The target is YbeY, an endoribonuclease, here from a bacterium of the phylum Chloroflexota. The binding site runs across several strands, the face of a neighbouring helix and an adjoining loop, and it mixes aromatic and aliphatic side chains with charged ones.

Target sequence: MIDLSSAKKFRTQVDLNRLDICLHATLEKLGYAQDEAVTLKLTDNRAIHKLNKTYRNVDAPTDVLSFENDYLDPESGLHYLGDIVISIEKAQEQAANNEHPLQQEVEMLFVHGVLHLCGYEHAEEDEYAEMSCLQDEILKEVNNPLLGSISPPA

Starting binder sequence: MELFRDFYRRIMRALENLDEDDEIFFLIQANKLVKEAYRQMQRAPDDDELREIFEYFDQQADAALAEILR

The predicted pose of the binder on its target:
């Protein structure tokens, strides 16, 4: 289940039904047997810049941030995985630079964020290989063509 | 348990009263508090310690909200 928080101007630029399909495909691929919950925040470069500086010590905007969590929501009974924050402005820039639709970019960033909430990383070569493979398989299942989008570690 | 649900509901009501910019920052901080309260609740041996736990986390949530509204 996605709990969306977004300004109206960003909400109309993204197909949320597609993101729900992406979440389901990701959780199914990872063998999650029960309903999981995430919060998705669609925002701008100013807001994500402040978060990136505050929580990552990087004084710059970024495209996506994930904040892992792990408790049972006492109202819904769902397991809460955490928060995914996407800058639509950064996603628009990246989509334009790579000449593909914004919707595909947001779907790829969202799947990437969910994988991080599930404990996947890509800082090291073996982590990169596993996470990149999972992301590509999930994107393929949901007919998103943005395969090979995770950069290899430096 | 009812103390955890009451704390959680208080957090969610505070989020509803924030503007979009403050909401994001409070959400991230508050979820860390909810996670830790959940963990400590599971290990609490009796009701007296449960009350002390949630008194502490109520104070931490108030402090986090005050910092964001500054």
């Amino acid at each position: 289940m996605i709990d969306l928080s977004s300004a109206k101007k960003f909400r109309t630029q993204v197909d949320l039904n597609r993101l729900d399909i992406c979440l389901h495909a990701t959780l199914e691929k990872l063998g999650y047997a029960q309903d999981e919950a995430v919060t998705l925040k669609l925002t701008d470069n100013r807001a994500i810049h402040k978060l990136n500086k505050t929580y990552r010590n990087v004084d710059a905007p970024t495209d996506v941030l994930s904040f892992e969590n792990d408790y049972l929501d006492p109202e819904s009974g769902l397991h809460y995985l955490g928060d995914i924050v996407i800058s639509i402005e950064k996603a628009q820039e990246q989509a334009a630079n790579n000449e593909h639709p914004l919707q595909q970019e947001v779907e790829m960033l969202f799947v990437h964020g969910v994988l991080h909430l599930c404990g996947y990383e890509h800082a090291e070569e073996d982590e990169y290989a596993e996470m990149s493979c999972l992301q590509d398989e999930i994107l393929k299942e949901v007919n998103n063509p943005l395969l090979g989008s995770i950069s290899p570690p430096a | 348990m009812e103390l955890f649900r009451d704390f959680y509901r208080r957090i969610m009501r505070a989020l509803e009263n924030l503007d979009e910019d403050d909401e994001i920052f409070f959400l991230i901080q508050a979820n860390k508090l909810v996670k830790e309260a959940y963990r400590q609740m599971q290990r609490a041996p009796d009701d007296d310690e449960l009350r002390e736990i949630f008194e502490y986390f109520d104070q931490q949530a108030d402090a986090a909200l005050a910092e964001i509204l500054r």

The binder is a 70-residue miniprotein with three helices. Helix 1 meets the target around Pro74 and Glu75, while helix 2 stretches from the target's Lys41 past Leu51 and Asp83 to Tyr71. All structures and binding effects described here come from computation, not from experiment. Each variant is made from the reference, the best design so far, and compared with it.

Changing the binder's Lys35 to Ile, in helix 2, is predicted to diminish binding. Lysine rests against the target's Asn69. Isoleucine keeps that contact and adds Tyr71, and the binder's Asn31 also settles against Asn69. The extra contact does not pay, perhaps because a wholly nonpolar side chain offers nothing to the polar groups of this loop.

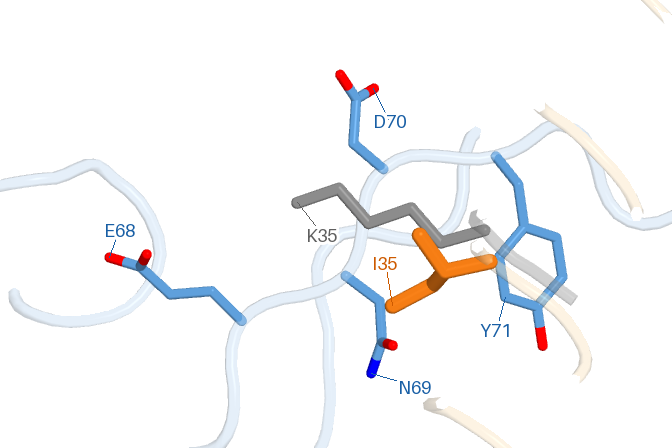
Lys35 to Ile near the target's Glu68, Asn69, Asp70 and Tyr71, with the old side chain gray, the new one orange and target residues blue. These views use one predicted model apiece and draw its polar contacts as dashes; the text goes by what most predictions agree on, which may be fewer bonds.

Arg9 to Met, in helix 1, is also predicted to diminish binding. Arginine lies along the target's Glu75 and forms a salt bridge with it. Methionine is long and flexible but uncharged, so it cannot keep the bridge. The variant has no dependable modelled position on the target, which leaves its new contacts unknown.

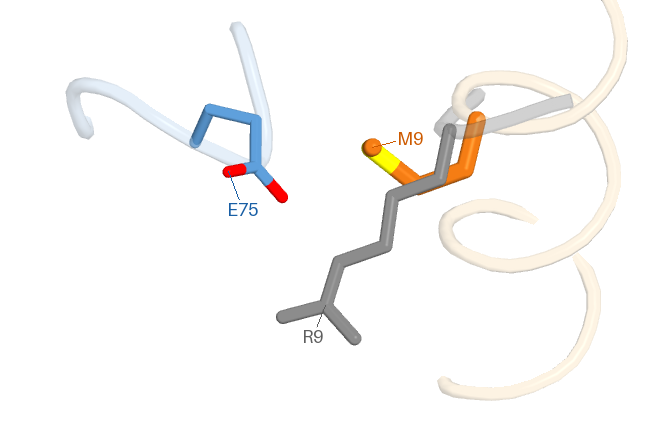
Arg9 to Met beside the target's Glu75.

For Asn31 to Asp, in the middle of helix 2, the prediction is sharply diminished binding. The binder's asparagine hydrogen bonds to the target's Tyr71, Tyr80 and Asp83, and makes a backbone hydrogen bond with Asn69. Aspartate has almost the same shape, but its side chain cannot donate hydrogen bonds and would bring negative charge next to Asp83. That probably explains why the complex can no longer be modelled reliably.

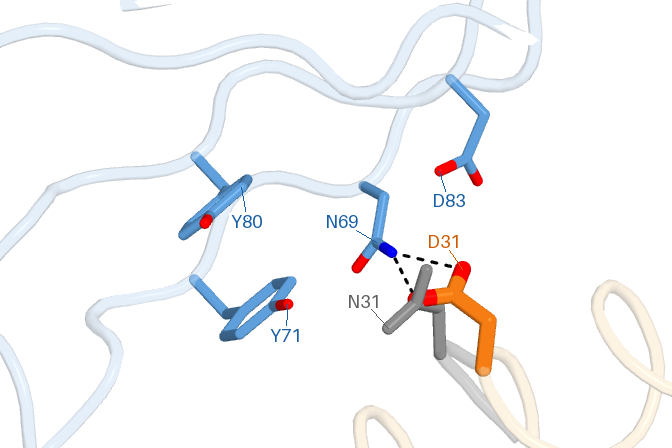
Asn31 to Asp among the target's Asn69, Tyr71, Tyr80 and Asp83.

Arg9 to Asp is predicted to diminish binding greatly, and no clear binding arrangement emerges. Methionine merely removes the charge that pairs with the target's Glu75, whereas aspartate reverses it. The heavier penalty fits attraction turning into repulsion.

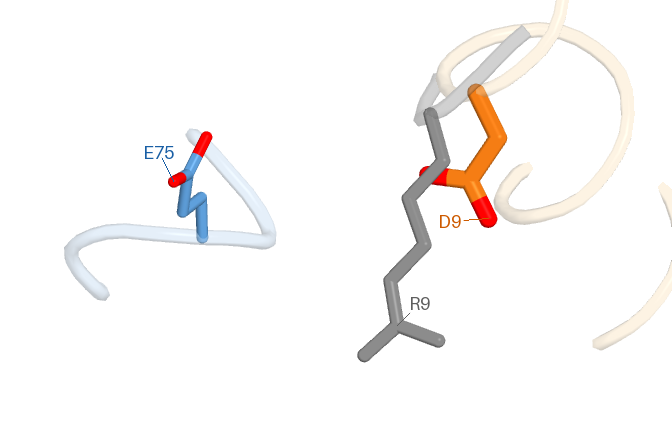
Arg9 to Asp beside the target's Glu75.

With Glu20 to Arg, at the start of helix 2, predicted binding is much diminished. Glutamate touches the target's Ala7 and forms a salt bridge with Lys41. Arginine would face that lysine with a like charge, a plausible cause of the loss, though the variant's placement is too uncertain to show it.

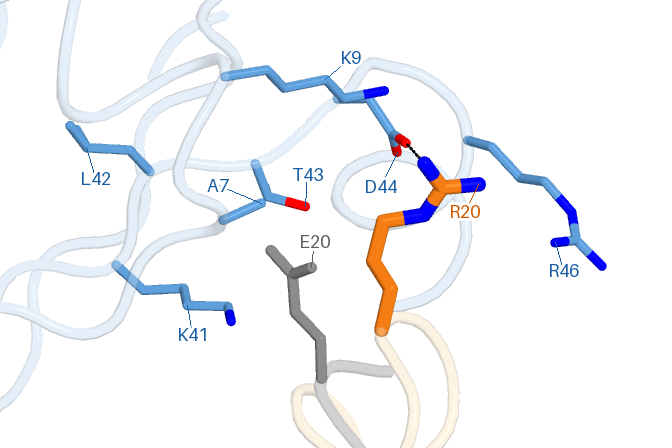
Glu20 to Arg, with nearby target residues including Ala7, Lys41 and Arg46.

Combining Arg9 to Met with Phe25 to His is predicted to diminish binding severely. Besides giving up the salt bridge to the target's Glu75, this variant replaces a helix 2 ring that lies against the target's Lys50 and Leu51. The new contacts cannot be read with confidence. Since Met9 alone costs less, the smaller, more polar histidine probably adds to the loss by covering that patch poorly.

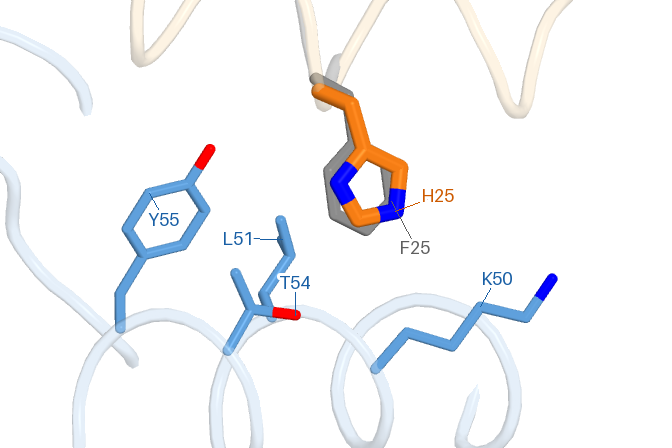
Phe25 to His near the target's Lys50, Leu51, Thr54 and Tyr55.

Arg9 to Tyr together with Val34 to Ile is predicted to diminish binding. Tyrosine still touches the target's Glu75, but a hydrogen bond replaces the salt bridge, and the binder's neighbouring Tyr8 loses its packing against Asp73 and Glu75. In helix 2, Ile34 meets the target's Tyr71 just as valine does. The lost charge would fit the other results at position 9, although this variant cannot separate the two changes.

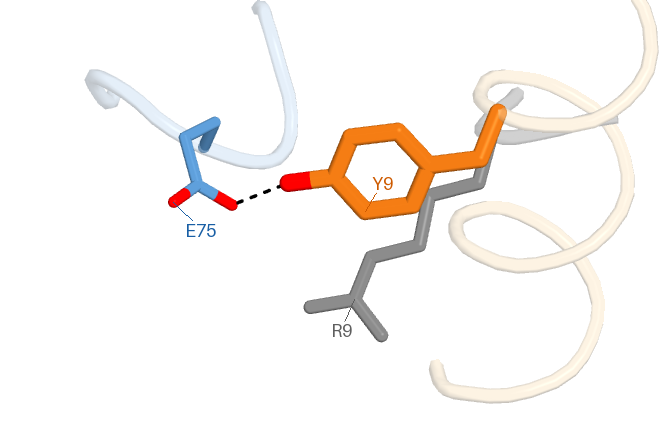
Arg9 to Tyr beside the target's Glu75.

Predicted binding is strongly diminished by the pair Glu20 to Trp and Glu23 to Asn. In the reference, these binder glutamates both form salt bridges with the target's Lys41, and Glu23 also hydrogen bonds to Ser5. The variant does not settle into a credible complex. Neither replacement is charged, so Lys41 presumably loses its partners, and the bulk of tryptophan may contribute too.

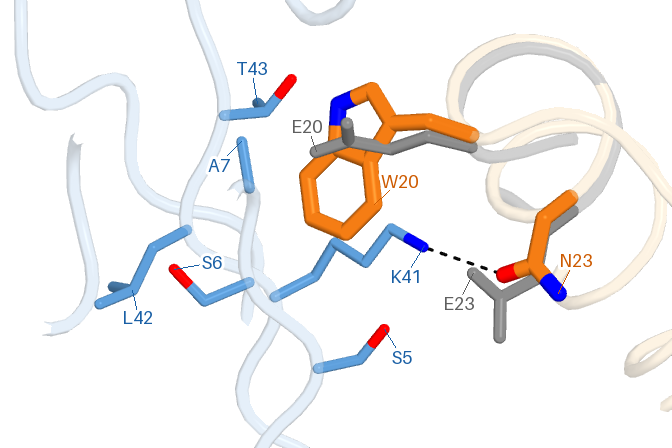
Glu20 to Trp and Glu23 to Asn, with target residues including Ser5, Ala7 and Lys41.

Val34 to Tyr with Tyr38 to Phe is predicted to diminish binding by a wide margin. At this end of helix 2, both original residues lean on the target's Tyr71, and Tyr38 also reaches Leu72. A ring at position 34 may crowd Tyr71, while phenylalanine at 38 drops a hydroxyl. With no trustworthy structure for the pair, the loss cannot be assigned to either.

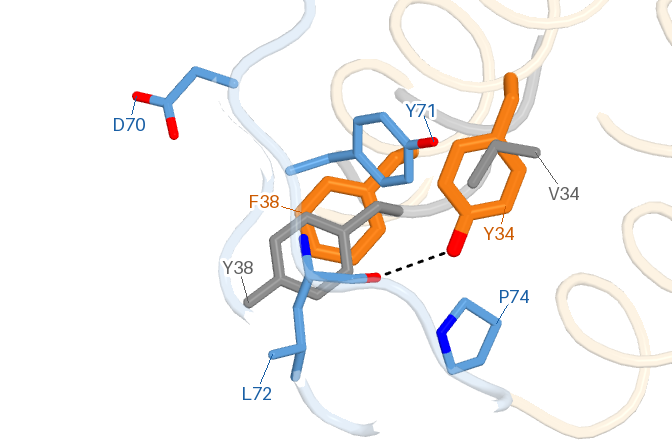
Val34 to Tyr and Tyr38 to Phe near the target's Asp70, Tyr71, Leu72 and Pro74.

Glu55 to Asp, in the binder's helix 3, is predicted to boost binding. The change keeps the charge and shortens the side chain by one carbon. Neither residue makes lasting contact with the target, so the interface does not explain the gain. This variant becomes the reference, and Asp55 is carried forward.

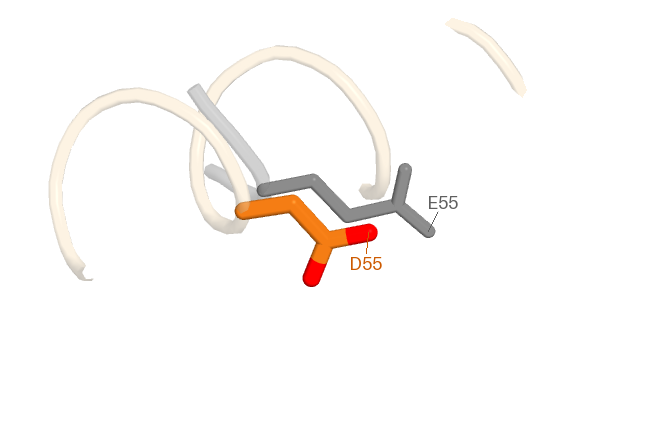
Glu55 to Asp, with no target residue close enough to draw.

Asp46 to Ser, in the loop between the binder's helices 2 and 3, is predicted to diminish binding greatly. The aspartate has no steady partner on the target, yet the variant cannot be placed reliably. Contacts give no explanation, though one possibility is that Asp46 helps hold the turn between the helices.

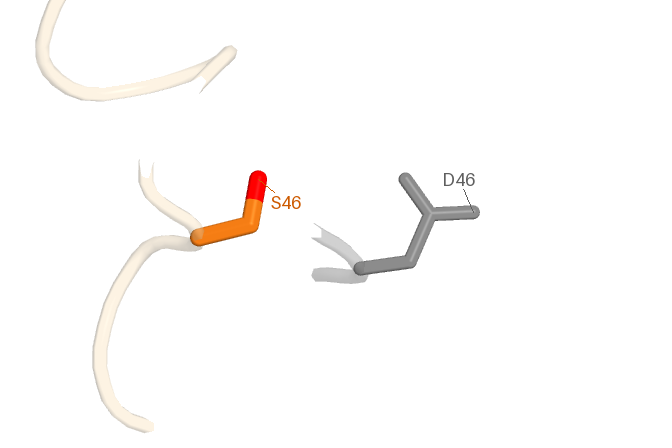
Asp46 to Ser, laid onto the earlier design's pose, with no target residue close enough to draw.

Changing Lys35 to Thr is predicted to boost binding. Where lysine only rests against the target's Asn69, threonine hydrogen bonds to it and to the backbone of Asp70, and fits against Asp70 as well. The binder's Phe4 also gains contact with Tyr71. Threonine and isoleucine both branch close to the backbone, so their opposite outcomes suggest that the hydroxyl is what suits this loop. Thr35 joins Asp55 in the new reference.

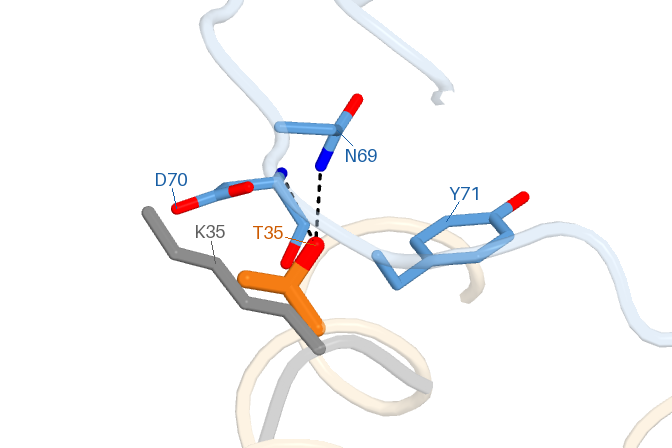
Lys35 to Thr near the target's Asn69, Asp70 and Tyr71.

For Leu27 to Asn, in helix 2, binding is predicted to be much diminished. Leucine sits against the target's Asp83, one helical turn from the binder's Asn31. Although asparagine could in principle hydrogen bond to an aspartate, no convincing complex results. The position probably needs nonpolar bulk, and asparagine is also less favorable in a helix.

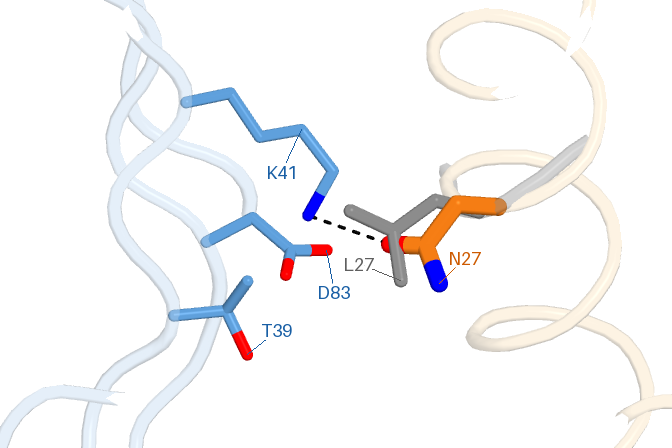
Leu27 to Asn near the target's Thr39, Lys41 and Asp83.

Ile68 to Thr, near the end of helix 3, is predicted to diminish binding steeply. The isoleucine makes no regular contact with the target, so lost contacts do not explain why the variant's placement becomes uncertain. A smaller, more polar residue may weaken the packing among the binder's own helices.

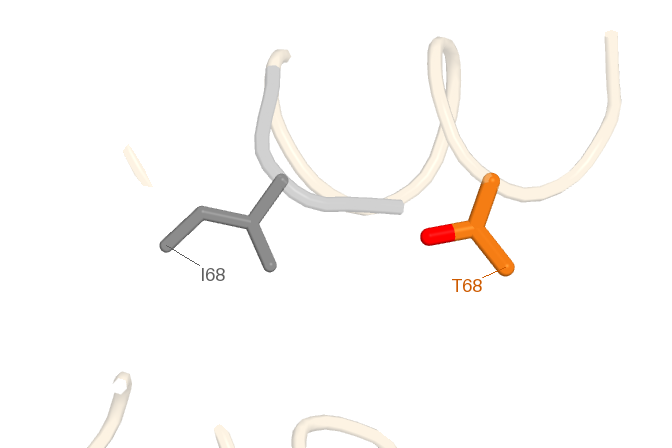
Ile68 to Thr, laid onto the earlier design's pose, with no target residue close enough to draw.

Lys32 to Leu together with Val34 to Ile is predicted to boost binding. The partners of these helix 2 positions stay the same, with 32 against the target's Tyr55 and 34 against Tyr71. Leucine may offer a better nonpolar surface to its ring, and isoleucine may fill a little more space. Ile34 also appears in the less successful variant with Tyr9, but neither change is tested alone, so the credit belongs to the pair. Both enter the reference.

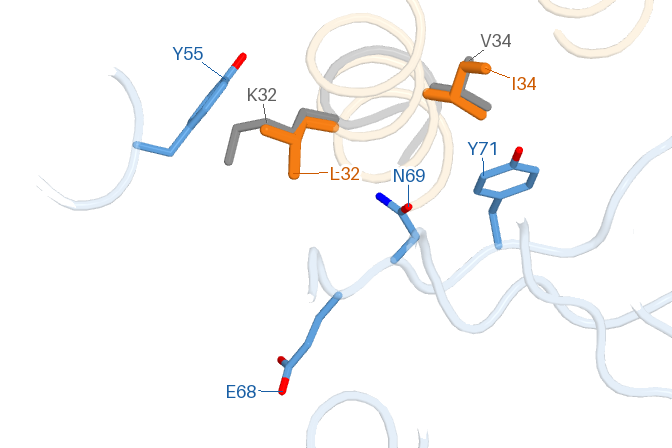
Lys32 to Leu and Val34 to Ile near the target's Tyr55, Glu68, Asn69 and Tyr71.

With Gln29 to Ala, also in helix 2, the prediction is greatly diminished binding. Glutamine only grazes the target's Tyr55, and the alanine variant yields no dependable complex. So light a contact does not account for a loss of this size.

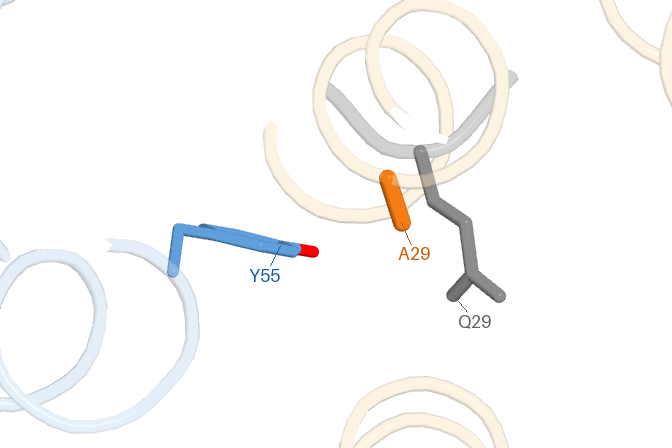
Gln29 to Ala beside the target's Tyr55.

Leu27 to Phe is predicted to leave binding about the same. In the current reference, leucine touches the target's Thr39, Lys41 and Asp83, and phenylalanine covers the same residues, although the binder's Asn31 loses its hydrogen bond to Tyr80. Set beside the asparagine result, this suggests that nonpolar bulk matters more here than exact shape. The reference keeps Leu27.

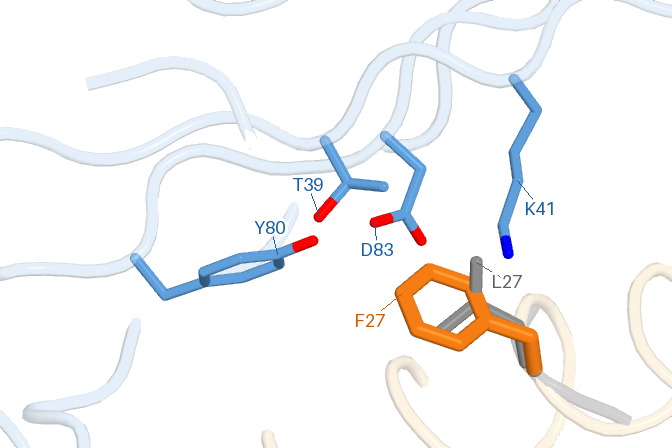
Leu27 to Phe near the target's Thr39, Lys41, Tyr80 and Asp83.

Tyr38 to Glu is predicted to diminish binding drastically. The binder's tyrosine lies against the target's Tyr71 and Leu72. Glutamate would trade that broad ring for a negative charge on an acidic loop, which may be why the variant finds no well-defined position.

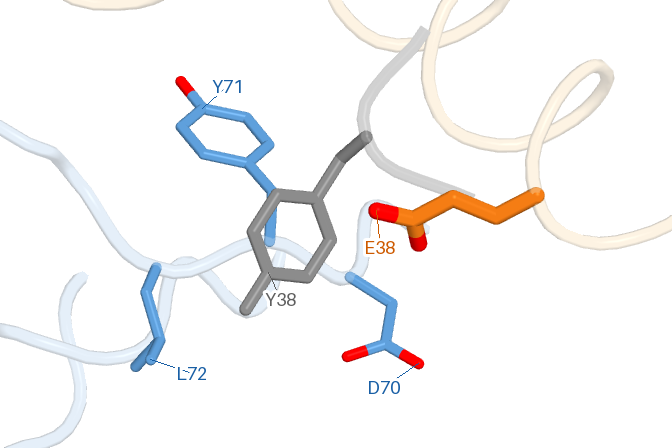
Tyr38 to Glu, laid onto the earlier design's pose, near the target's Asp70, Tyr71 and Leu72.

Arg5 to Lys, in helix 1, leaves predicted binding essentially unchanged. Arginine rests on the target's Pro74, hydrogen bonds to its backbone and forms a salt bridge with Glu75. Lysine retains only the packing on Pro74. Those polar contacts therefore seem dispensable, at least while the positive charge and the binder's Arg9 remain. The reference keeps Arg5.

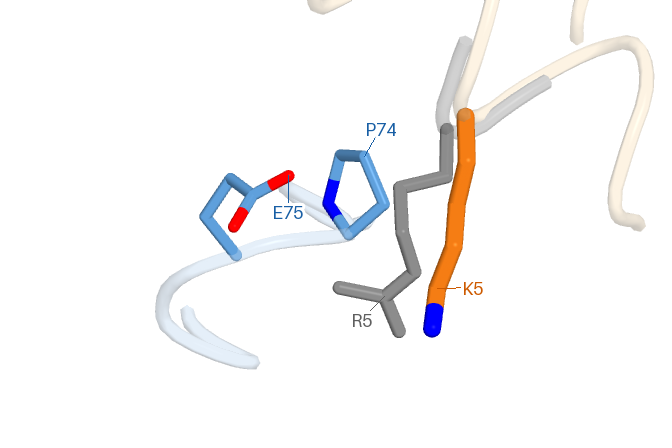
Arg5 to Lys beside the target's Pro74 and Glu75.

The best design overall differs from the start by Lys32 to Leu, Val34 to Ile, Lys35 to Thr and Glu55 to Asp. It is predicted to bind far better than the starting design, and its interface is modelled with confidence.

Final binder sequence: MELFRDFYRRIMRALENLDEDDEIFFLIQANLLITEAYRQMQRAPDDDELREIFDYFDQQADAALAEILR

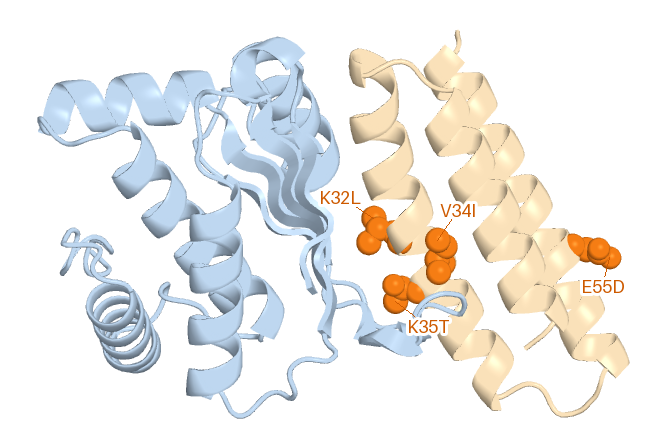
The final complex, with the target pale blue, the binder pale orange and the side chains that differ from the start shown as orange spheres.

The predictions favor a binder whose helix 2 carries most of the interface, with polar residues set among nonpolar ones. Asn31 suits the site formed by the target's Asn69, Tyr71, Tyr80 and Asp83, and Thr35 supplies a hydroxyl for Asn69 and the Asp70 backbone. Around them, the predictions favor Phe25 against the target's Lys50 and Leu51, leucine or phenylalanine at 27, Leu32 and Ile34 as a pair against the target's tyrosines, and Tyr38 over Tyr71 and Leu72. The binder's Phe4, Tyr8, Ile24 and Ile28 also pack at the interface, but remain untested.

Charge is best matched to the local surface, with glutamates at binder positions 20 and 23 near the target's Lys41 and arginine at 9 facing Glu75. Position 5 accepts arginine or lysine. The predictions disfavor acids at 9, 31 and 38, arginine at 20, a neutral residue at 9, asparagine at 27 and isoleucine at 35. Where the binder makes little or no contact, they favor Asp55 and keeping Gln29, Asp46 and Ile68, so a position off the interface should not be assumed free to change.